Side-chain substitutions in a minibinder against a Thermorudis head-tail adaptor protein

The target was a head-tail adaptor protein from Thermorudis, or possibly one domain of it.

Target sequence: MQLARLRPIELQRRVALERGSPYEPPETWVTERMLWADVIPLSVSGRAAYQQVAHSQATHVVRLRGRHAISLGQHRFRWRGQILAPVEPAVDPDGTGRWTTVTVELQGDS

The site comprised the target's N-terminal loop and adjoining strands, where a nonpolar patch of Pro8, Met34, Leu35 and Trp36 was bordered by charged residues, including Arg33 and Arg65. An 81-residue minibinder addressed this surface mainly through three strands.

Starting binder sequence: GVEVQPEMDDDNIALMVTYRVGGEIRYVEASIPKPRSYKDLYNKLMAKVREKVAGAGEEERERIIKEASEKLRKVLEELSQ

Modelled complex:
Amino acid sequence: MQLARLRPIELQRRVALERGSPYEPPETWVTERMLWADVIPLSVSGRAAYQQVAHSQATHVVRLRGRHAISLGQHRFRWRGQILAPVEPAVDPDGTGRWTTVTVELQGDS
Amino acid sequence: GVEVQPEMDDDNIALMVTYRVGGEIRYVEASIPKPRSYKDLYNKLMAKVREKVAGAGEEERERIIKEASEKLRKVLEELSQ
Repeated sequence: MQLARLRPIELQRRVALERGSPYEPPETWVTERMLWADVIPLSVSGRAAYQQVAHSQATHVVRLRGRHAISLGQHRFRWRGQILAPVEPAVDPDGTGRWTTVTVELQGDS
Repeated sequence: GVEVQPEMDDDNIALMVTYRVGGEIRYVEASIPKPRSYKDLYNKLMAKVREKVAGAGEEERERIIKEASEKLRKVLEELSQ
């Protein structure tokens, strides 16, 4: 992993609020941890191929050192003031626990 | 708590120090080329920590600074072996 590509990224967790309304979800996001991350954009052809198979829009892969329990719908990343939302569960790409990758969709500003 | 996370490649080493002020997470980071004195990296990061916690209460500030210093020294000693 080249250091020049690494950036501090926020790992955020969804927190249910004590009170909600029928019109507003009772949730907020808190930063659980800061991590060094390599945020790798997918190519145009890779995004199209992913859309065909998974029926969701993926834009980037987030690569982290170590094991991270990142679950769909419960975690997201904040990167350069933008949100990267997981579209599938985190993967241990070589089975060793040295790396965690998460396929994500870049969403609007947060 | 205070966390120190190292990263490196063939040419450089970087550390990120994260901490909480009133429950809000904050961070500083710095990097240097290898092989350099880790004392310079320690001093640079401690200066950043002292600057960024200036708005916290005195007790919280002193606790964060002390813990950051201890954890930074430990990580840098491990890296120097």

All structures and binding effects described here were computed, and none is an experimental finding. Each mutant was made from, and compared with, the best design up to that point, called the reference. Substitutions always refer to the binder.

(1) Introducing Ala14Arg + Met16Phe + Arg20Met + Ile25Thr gave a large decline in predicted binding. On the binder's second strand, Ala14 had touched target Leu3 and Trp36, Met16 had filled the nonpolar patch, and Arg20 had hydrogen-bonded to the backbone of target Glu32. Ile25, on the third strand, had rested against target Thr31, Arg33 and Met34. The mutant could not be placed reliably. Crowding at positions 14 and 16 was plausible, but no single cause could be identified.

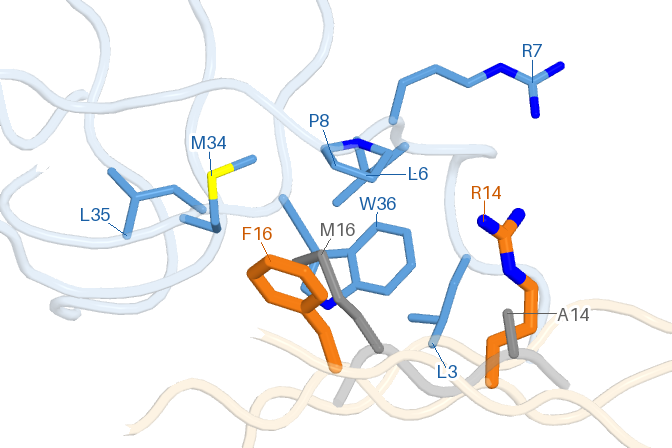
Met16Phe and Ala14Arg near target Leu3, Pro8, Met34 and Trp36, with old side chains in gray, new ones in orange and target residues in blue. The close-ups each come from a single predicted structure, whose polar contacts are dashed; the text counts only contacts that most of the models share.

(2) For Tyr27Trp, predicted binding was about equivalent to that of the reference. This third-strand ring kept its contact with target Met34 while exchanging target Pro8 for Glu10. The larger indole apparently shifted the packing without net benefit, and the tyrosine stayed.

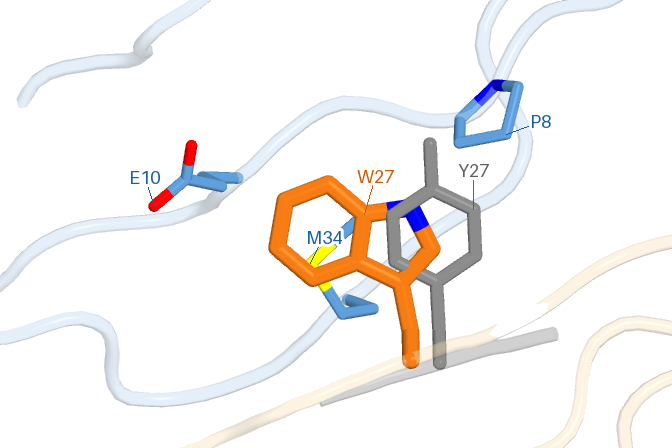
Tyr27Trp beside target Pro8, Glu10 and Met34.

(3) In the Met16Trp + Ile25Ala mutant, the modelled association was far weaker than in the reference, and no dependable complex emerged. A rigid indole may have been too bulky where the flexible methionine had met target Pro8, Met34, Leu35 and Trp36. Alanine at binder position 25 also removed most of a packing side chain, so either change could have been responsible.

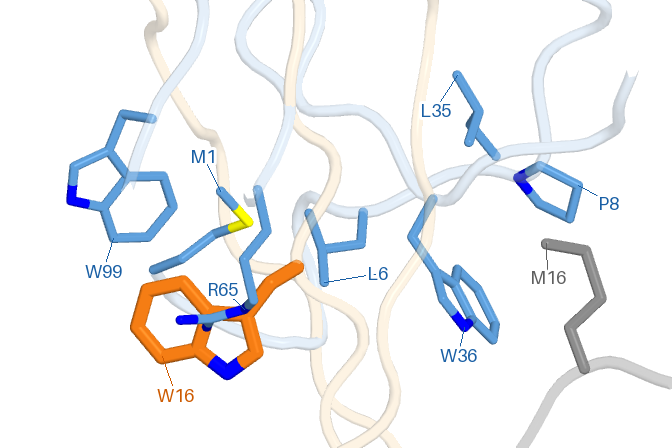
Met16Trp, laid onto the earlier design's pose, near target Pro8, Leu35 and Trp36.

(4) The complex with the Gln5Leu + Leu15Ile + Tyr27Trp mutant was predicted to be tighter, and this design became the reference. On the first strand, leucine gave up the glutamine's hydrogen bond to the backbone of target Met34 and packed against that residue instead, keeping its own backbone bond to target Trp36. Binder position 15 still only grazed target Trp36, while Trp27 reached target Pro8, Glu10 and Met34. Since Tyr27Trp alone had been neutral, added nonpolar contact at position 5 was a reasonable, though unproven, explanation.

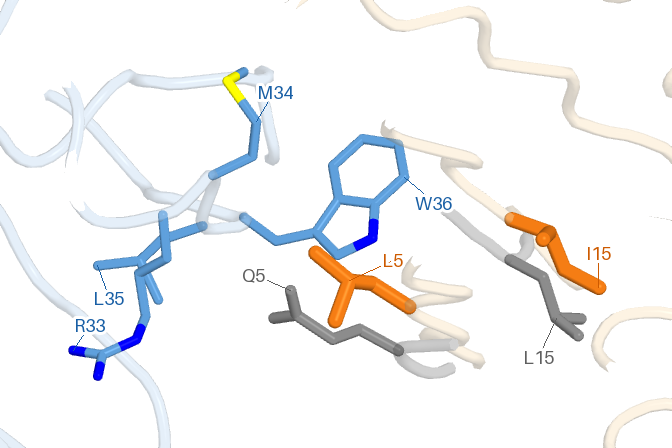
Gln5Leu and Leu15Ile with target Met34, Leu35 and Trp36.

(5) When Glu24Lys was assessed, the binder outperformed the reference in predicted binding, and the lysine was carried forward. Neither side chain at this third-strand position made lasting contact with the target. The charge reversal may have acted on the binder's own sheet or at long range, but the contacts offered no explanation.

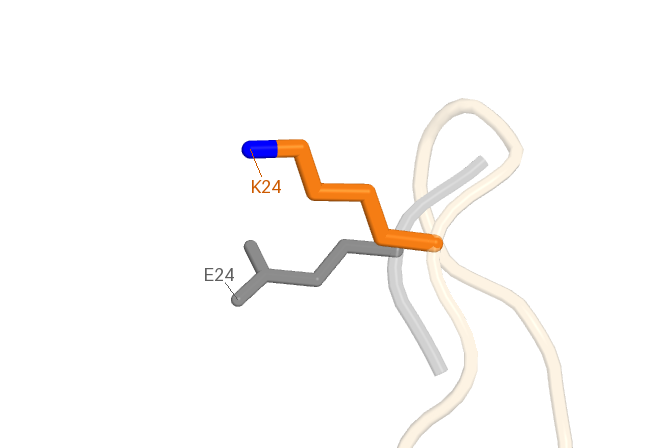
Glu24Lys, with no target residue close enough to be drawn.

(6) Introducing Asn12Leu + Leu72Val lowered predicted binding, and the pair was set aside. Second-strand Asn12 had hardly reached target Leu3, whereas leucine lay against target Met1, Gln2 and Leu3. Binder Ser31 and Pro33 also engaged target Met1, and binder Asp9 moved its hydrogen bond from the backbone of target Leu3 to that of Ala4. These gains did not explain the decline. Position 72, in the second helix, was away from the target, and shortening it may have disturbed the binder's fold.

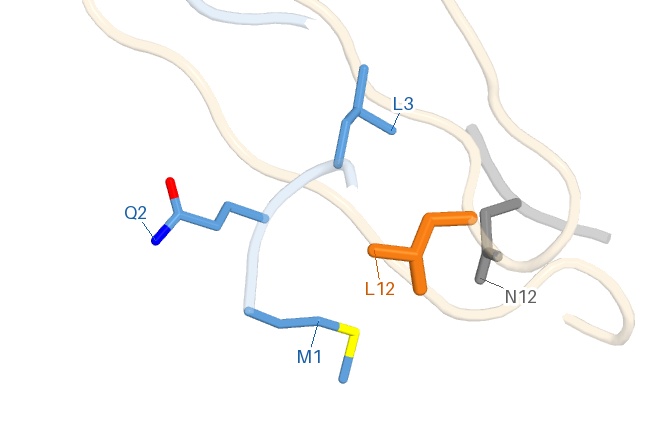
Asn12Leu beside target Met1, Gln2 and Leu3.

(7) For Asn12Leu + Pro35Ser, predicted binding was better than that of the reference, and both substitutions were kept. Leu12 again covered target Met1, Gln2 and Leu3, with the same new hydrogen bonds from binder Asp9 and Ser31. Binder Arg20 lost a bond to the backbone of target Thr31, and Trp27 left target Glu10. Loop position 35 made no steady contact before or after. The contrast with mutant 6 pointed to harm from Leu72Val, help from Pro35Ser, or both, and left the contribution of Leu12 unresolved.

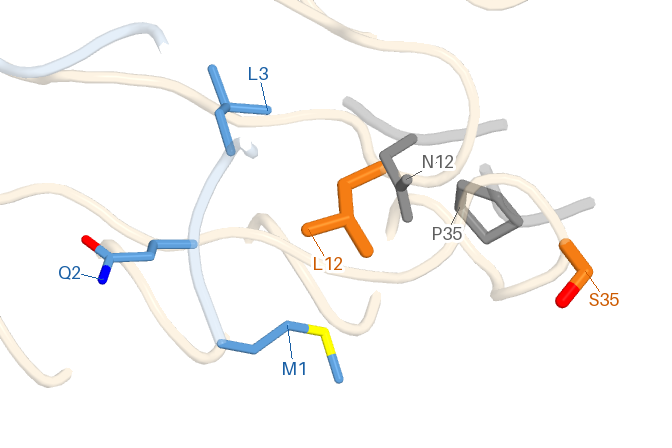
Asn12Leu and Pro35Ser, with target Met1, Gln2 and Leu3.

(8) In the Met16Leu + Thr18Ser + Leu41Gln + Arg73Lys mutant, the computed association was stronger, making this the next reference. Leu16 retained the methionine's contacts with target Pro8, Met34, Leu35 and Trp36, suggesting that a compact aliphatic group suited the patch. Ser18, on the same strand, still touched target Met34, and helical positions 41 and 73 stayed clear of the interface. Binder Glu3 gained packing against target Arg33 and Leu5 against target Leu35, while Trp27 exchanged target Pro8 for Glu10. No one substitution could be credited.

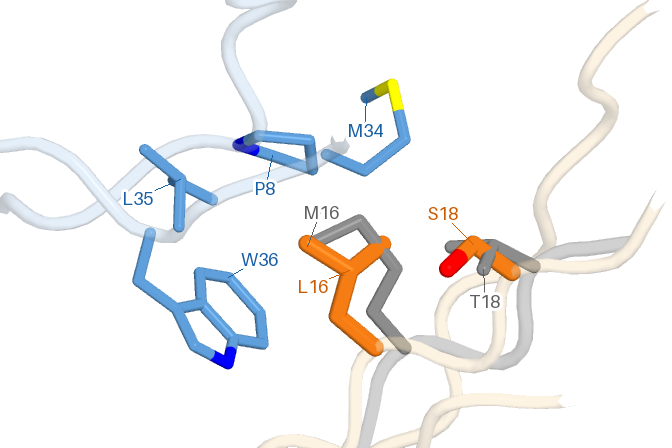
Met16Leu and Thr18Ser against target Pro8, Met34, Leu35 and Trp36.

(9) The complex with the Ile25Leu + Glu29Gln mutant was predicted to be less tight, so the reference stood. Leu25 touched the same target residues as isoleucine had. Third-strand Glu29 had by now formed a salt bridge with target Arg7, which the neutral amide lost despite still packing against target Pro8 and Trp36. Binder Leu12 also slipped off target Met1. The missing charge was the likelier cause, although it was not tested alone.

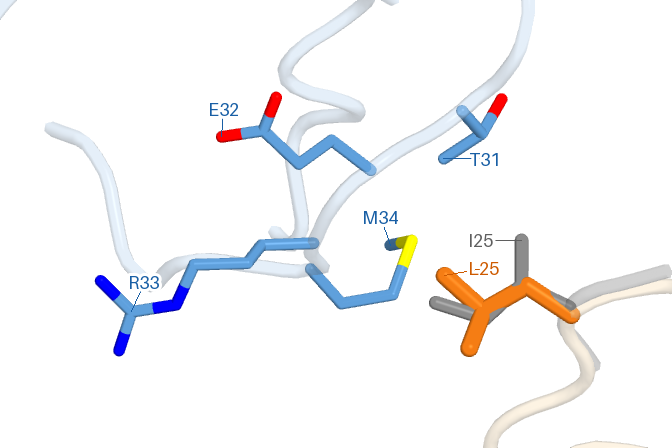
Ile25Leu beside target Thr31, Arg33 and Met34.

(10) When Asp9Ile + Leu16Trp + Glu29Trp was assessed, the binder fell far below the reference in predicted binding and had no reliable placement. Isoleucine could not supply the side-chain hydrogen bond that loop residue Asp9 had made to the backbone of target Ala4. Trp29 lacked the charge to pair with target Arg7, and Trp16 again put a large ring at the nonpolar patch. Any of these might have sufficed.

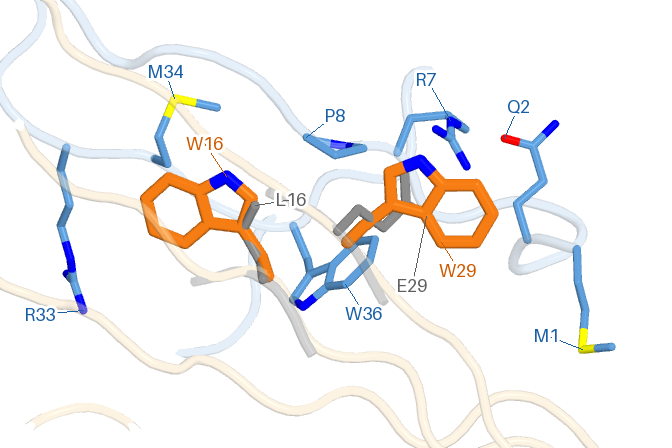
Leu16Trp and Glu29Trp, laid onto the earlier design's pose, near target Arg7, Pro8, Met34 and Trp36.

(11) Introducing Glu7Phe + Asp9Phe + Trp27Asn caused a steep fall in predicted binding and left the complex undefined. First-strand Glu7 had lain against target Leu6 and Trp36 while forming a salt bridge with target Arg65. Phenylalanine could reproduce neither that bridge nor the hydrogen bond of binder Asp9, and asparagine offered target Met34 much less surface than Trp27 had. These losses probably compounded one another.

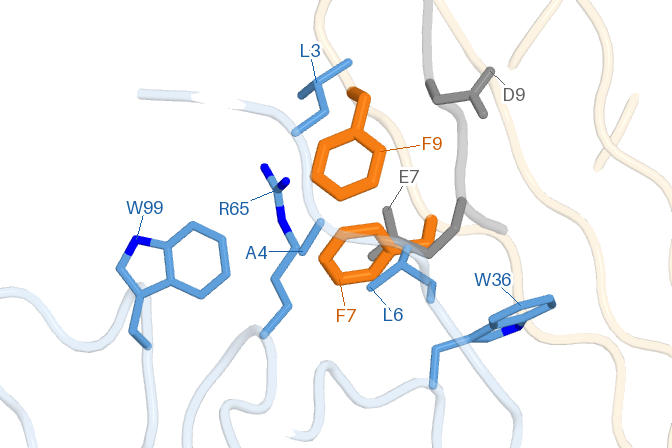
Glu7Phe and Asp9Phe near target Leu3, Ala4, Leu6, Trp36 and Arg65.

(12) For Glu29Tyr, predicted binding was far worse than that of the reference. The tyrosine still touched target Trp36 but lost both target Pro8 and the salt bridge to target Arg7. Binder Asp9 and Leu12 also lost their holds on target Ala4 and Met1, respectively. This lone substitution suggested that an aromatic ring was a poor replacement for a carboxylate beside the arginine.

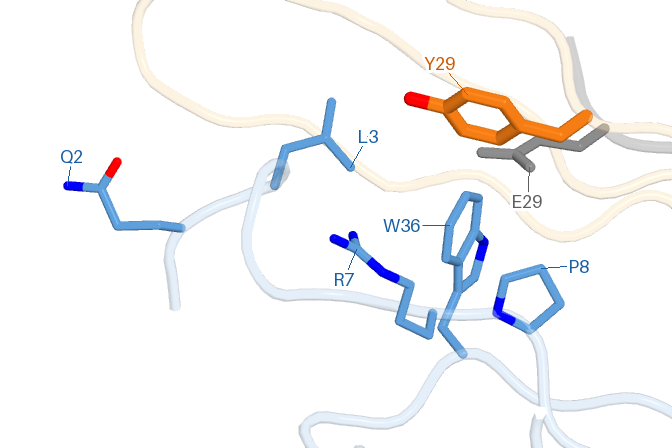
Glu29Tyr near target Arg7, Pro8 and Trp36.

(13) In the Asp9Ser mutant, the modelled association was weaker than in the reference. Serine remained against target Leu3 but made no hydrogen bond to the backbone of target Ala4. Binder Leu12 lost target Met1 and Gln2, and the bridge from binder Glu29 to target Arg7 disappeared. The aspartate therefore seemed to steady the target's N-terminal loop for several neighbouring interactions.

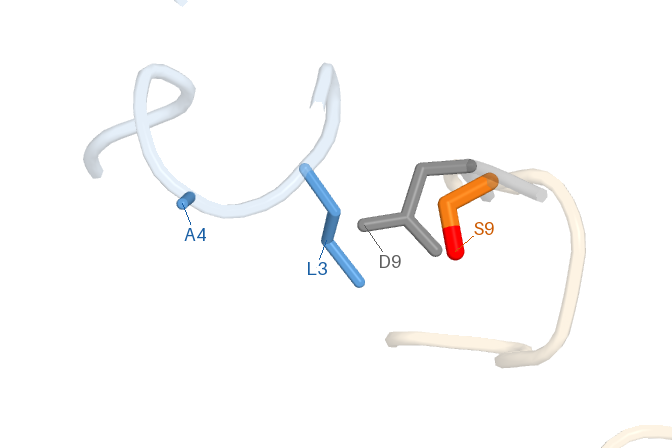
Asp9Ser beside target Leu3 and Ala4.

(14) The complex with the Leu5Val + Leu16Tyr mutant was predicted to be far less tight, and its geometry was uncertain. Valine shortened the side chain that had reached target Leu35, while tyrosine brought a ring and a hydroxyl to the nonpolar patch. Every aromatic residue at binder position 16 had now accompanied a large decline, consistent with limited room, although each had come with other changes.

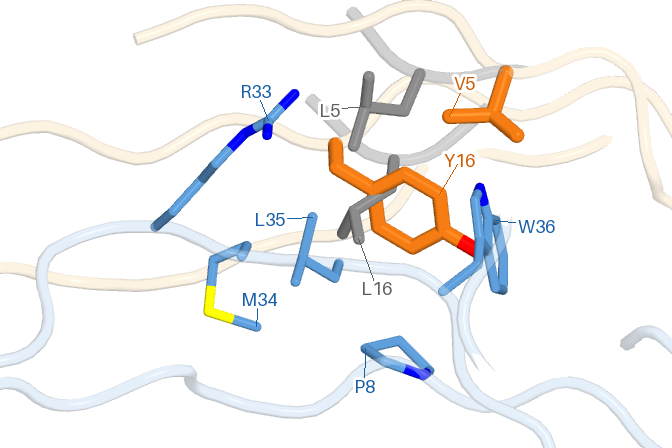
Leu16Tyr and Leu5Val, laid onto the earlier design's pose, near target Pro8, Met34, Leu35 and Trp36.

(15) When Glu7Gln + Arg20Lys was assessed, the binder greatly underperformed the reference in predicted binding. Gln7 kept its packing against target Leu6 and Trp36 and added a hydrogen bond to the Leu6 backbone, but lost the bridge to target Arg65. Lys20 did not maintain the arginine's bond to the backbone of target Glu32. Similar shape, or similar charge, was apparently insufficient at one or both positions.

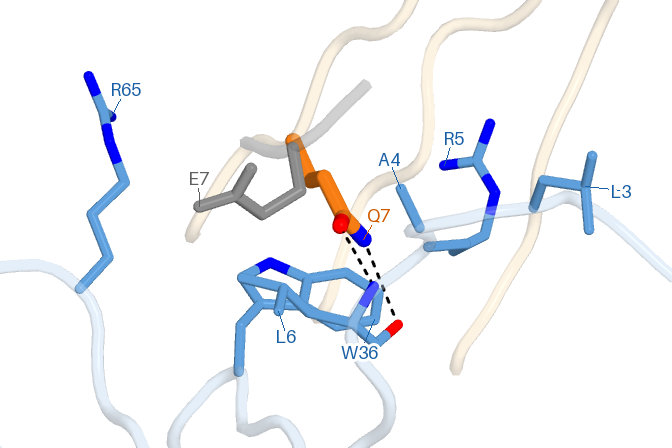
Glu7Gln near target Leu6, Trp36 and Arg65.

(16) Introducing Glu3Asp + Leu5Met + Glu7Arg into the first strand sharply reduced predicted binding. The shorter Asp3 lost the salt bridge and packing with target Arg33, whereas Met5 preserved the leucine's contacts. Arg7 of the binder hydrogen-bonded to the backbone of target Leu6 but placed a positive charge where glutamate had paired with target Arg65. The broken ion pairs were the most plausible explanation.

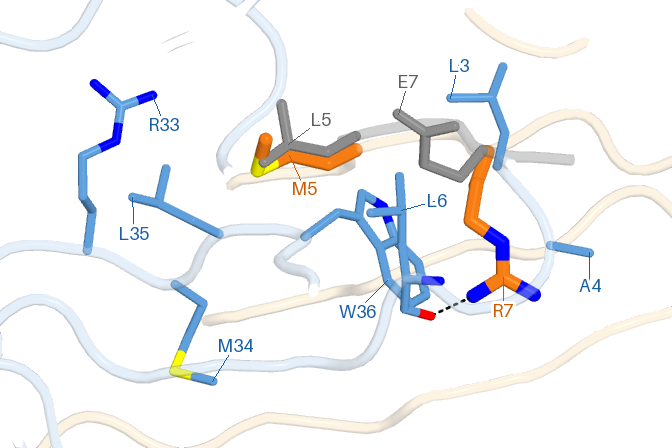
Glu7Arg and Leu5Met near target Leu6, Leu35 and Trp36.

(17) For Glu7Asp + Ile15Val + Ile25Tyr + Pro33His, predicted binding was much worse, and no trustworthy arrangement was found. Aspartate kept the charge at position 7 but may have fallen short of target Arg65. Tyrosine added bulk where Ile25 had met target Thr31, Arg33 and Met34, and histidine replaced a proline that had rested on target Met1. Binder Ile15 had been peripheral. The effects could not be separated.

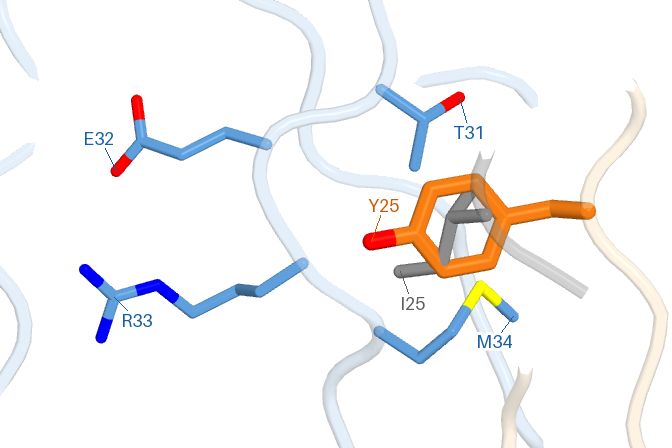
Ile25Tyr beside target Thr31, Arg33 and Met34.

(18) In the Pro6Leu + Ala14Met + Glu29His mutant, the computed association was far weaker than in the reference. First-strand position 6 lost its marginal contact with target Trp36, while Met14 added target Leu6 to the alanine's contacts. His29 packed against target Pro8 and Trp36 without bridging to target Arg7, and binder Asp9 lost its bond to target Ala4. The extra packing did not compensate, and the result agreed with every other replacement of Glu29.

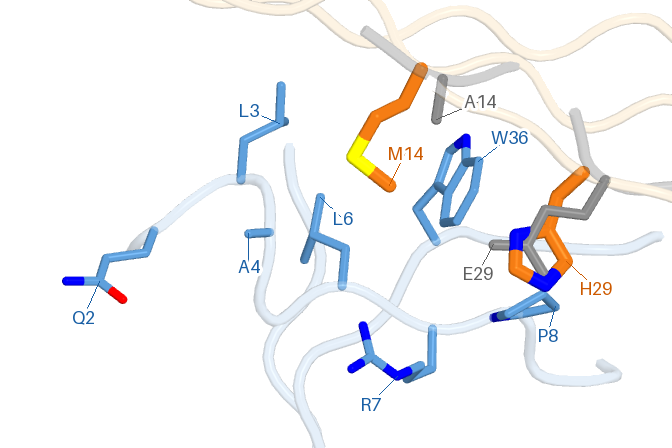
Glu29His and Ala14Met near target Leu3, Leu6, Arg7, Pro8 and Trp36.

The best design was mutant 8, which carried Gln5Leu + Asn12Leu + Leu15Ile + Met16Leu + Thr18Ser + Glu24Lys + Tyr27Trp + Pro35Ser + Leu41Gln + Arg73Lys. It was predicted to bind far better than the starting design, with a confidently modelled interface.

Final binder sequence: GVEVLPEMDDDLIAILVSYRVGGKIRWVEASIPKSRSYKDQYNKLMAKVREKVAGAGEEERERIIKEASEKLKKVLEELSQ

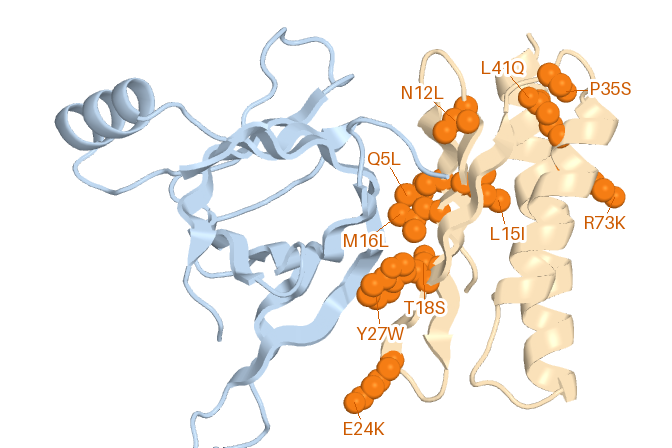
The whole final complex, with the target in pale blue, the binder in pale orange and side chains that differ from the start as orange spheres.

The predictions favored a binder with a closely fitted nonpolar centre. Leucine or methionine at position 16 suited target Pro8, Met34, Leu35 and Trp36, flanked by Leu5, a small Ala14, Ile25 and an aromatic residue at 27. Leu12 covered the target's N-terminus.

Around this centre, the predictions favored glutamates at binder positions 3, 7 and 29, paired with target Arg33, Arg65 and Arg7, respectively. They also favored Asp9 and Arg20 as hydrogen-bond partners for the backbone of target Ala4 and Glu32. Single substitutions supported Glu29 and Asp9 most directly, along with Lys24 outside the interface, while the other preferences rested largely on combined changes. The changes to avoid, by the same predictions, were aromatic bulk at position 16 and any shortening, neutralization or reversal of the acidic side chains facing the target.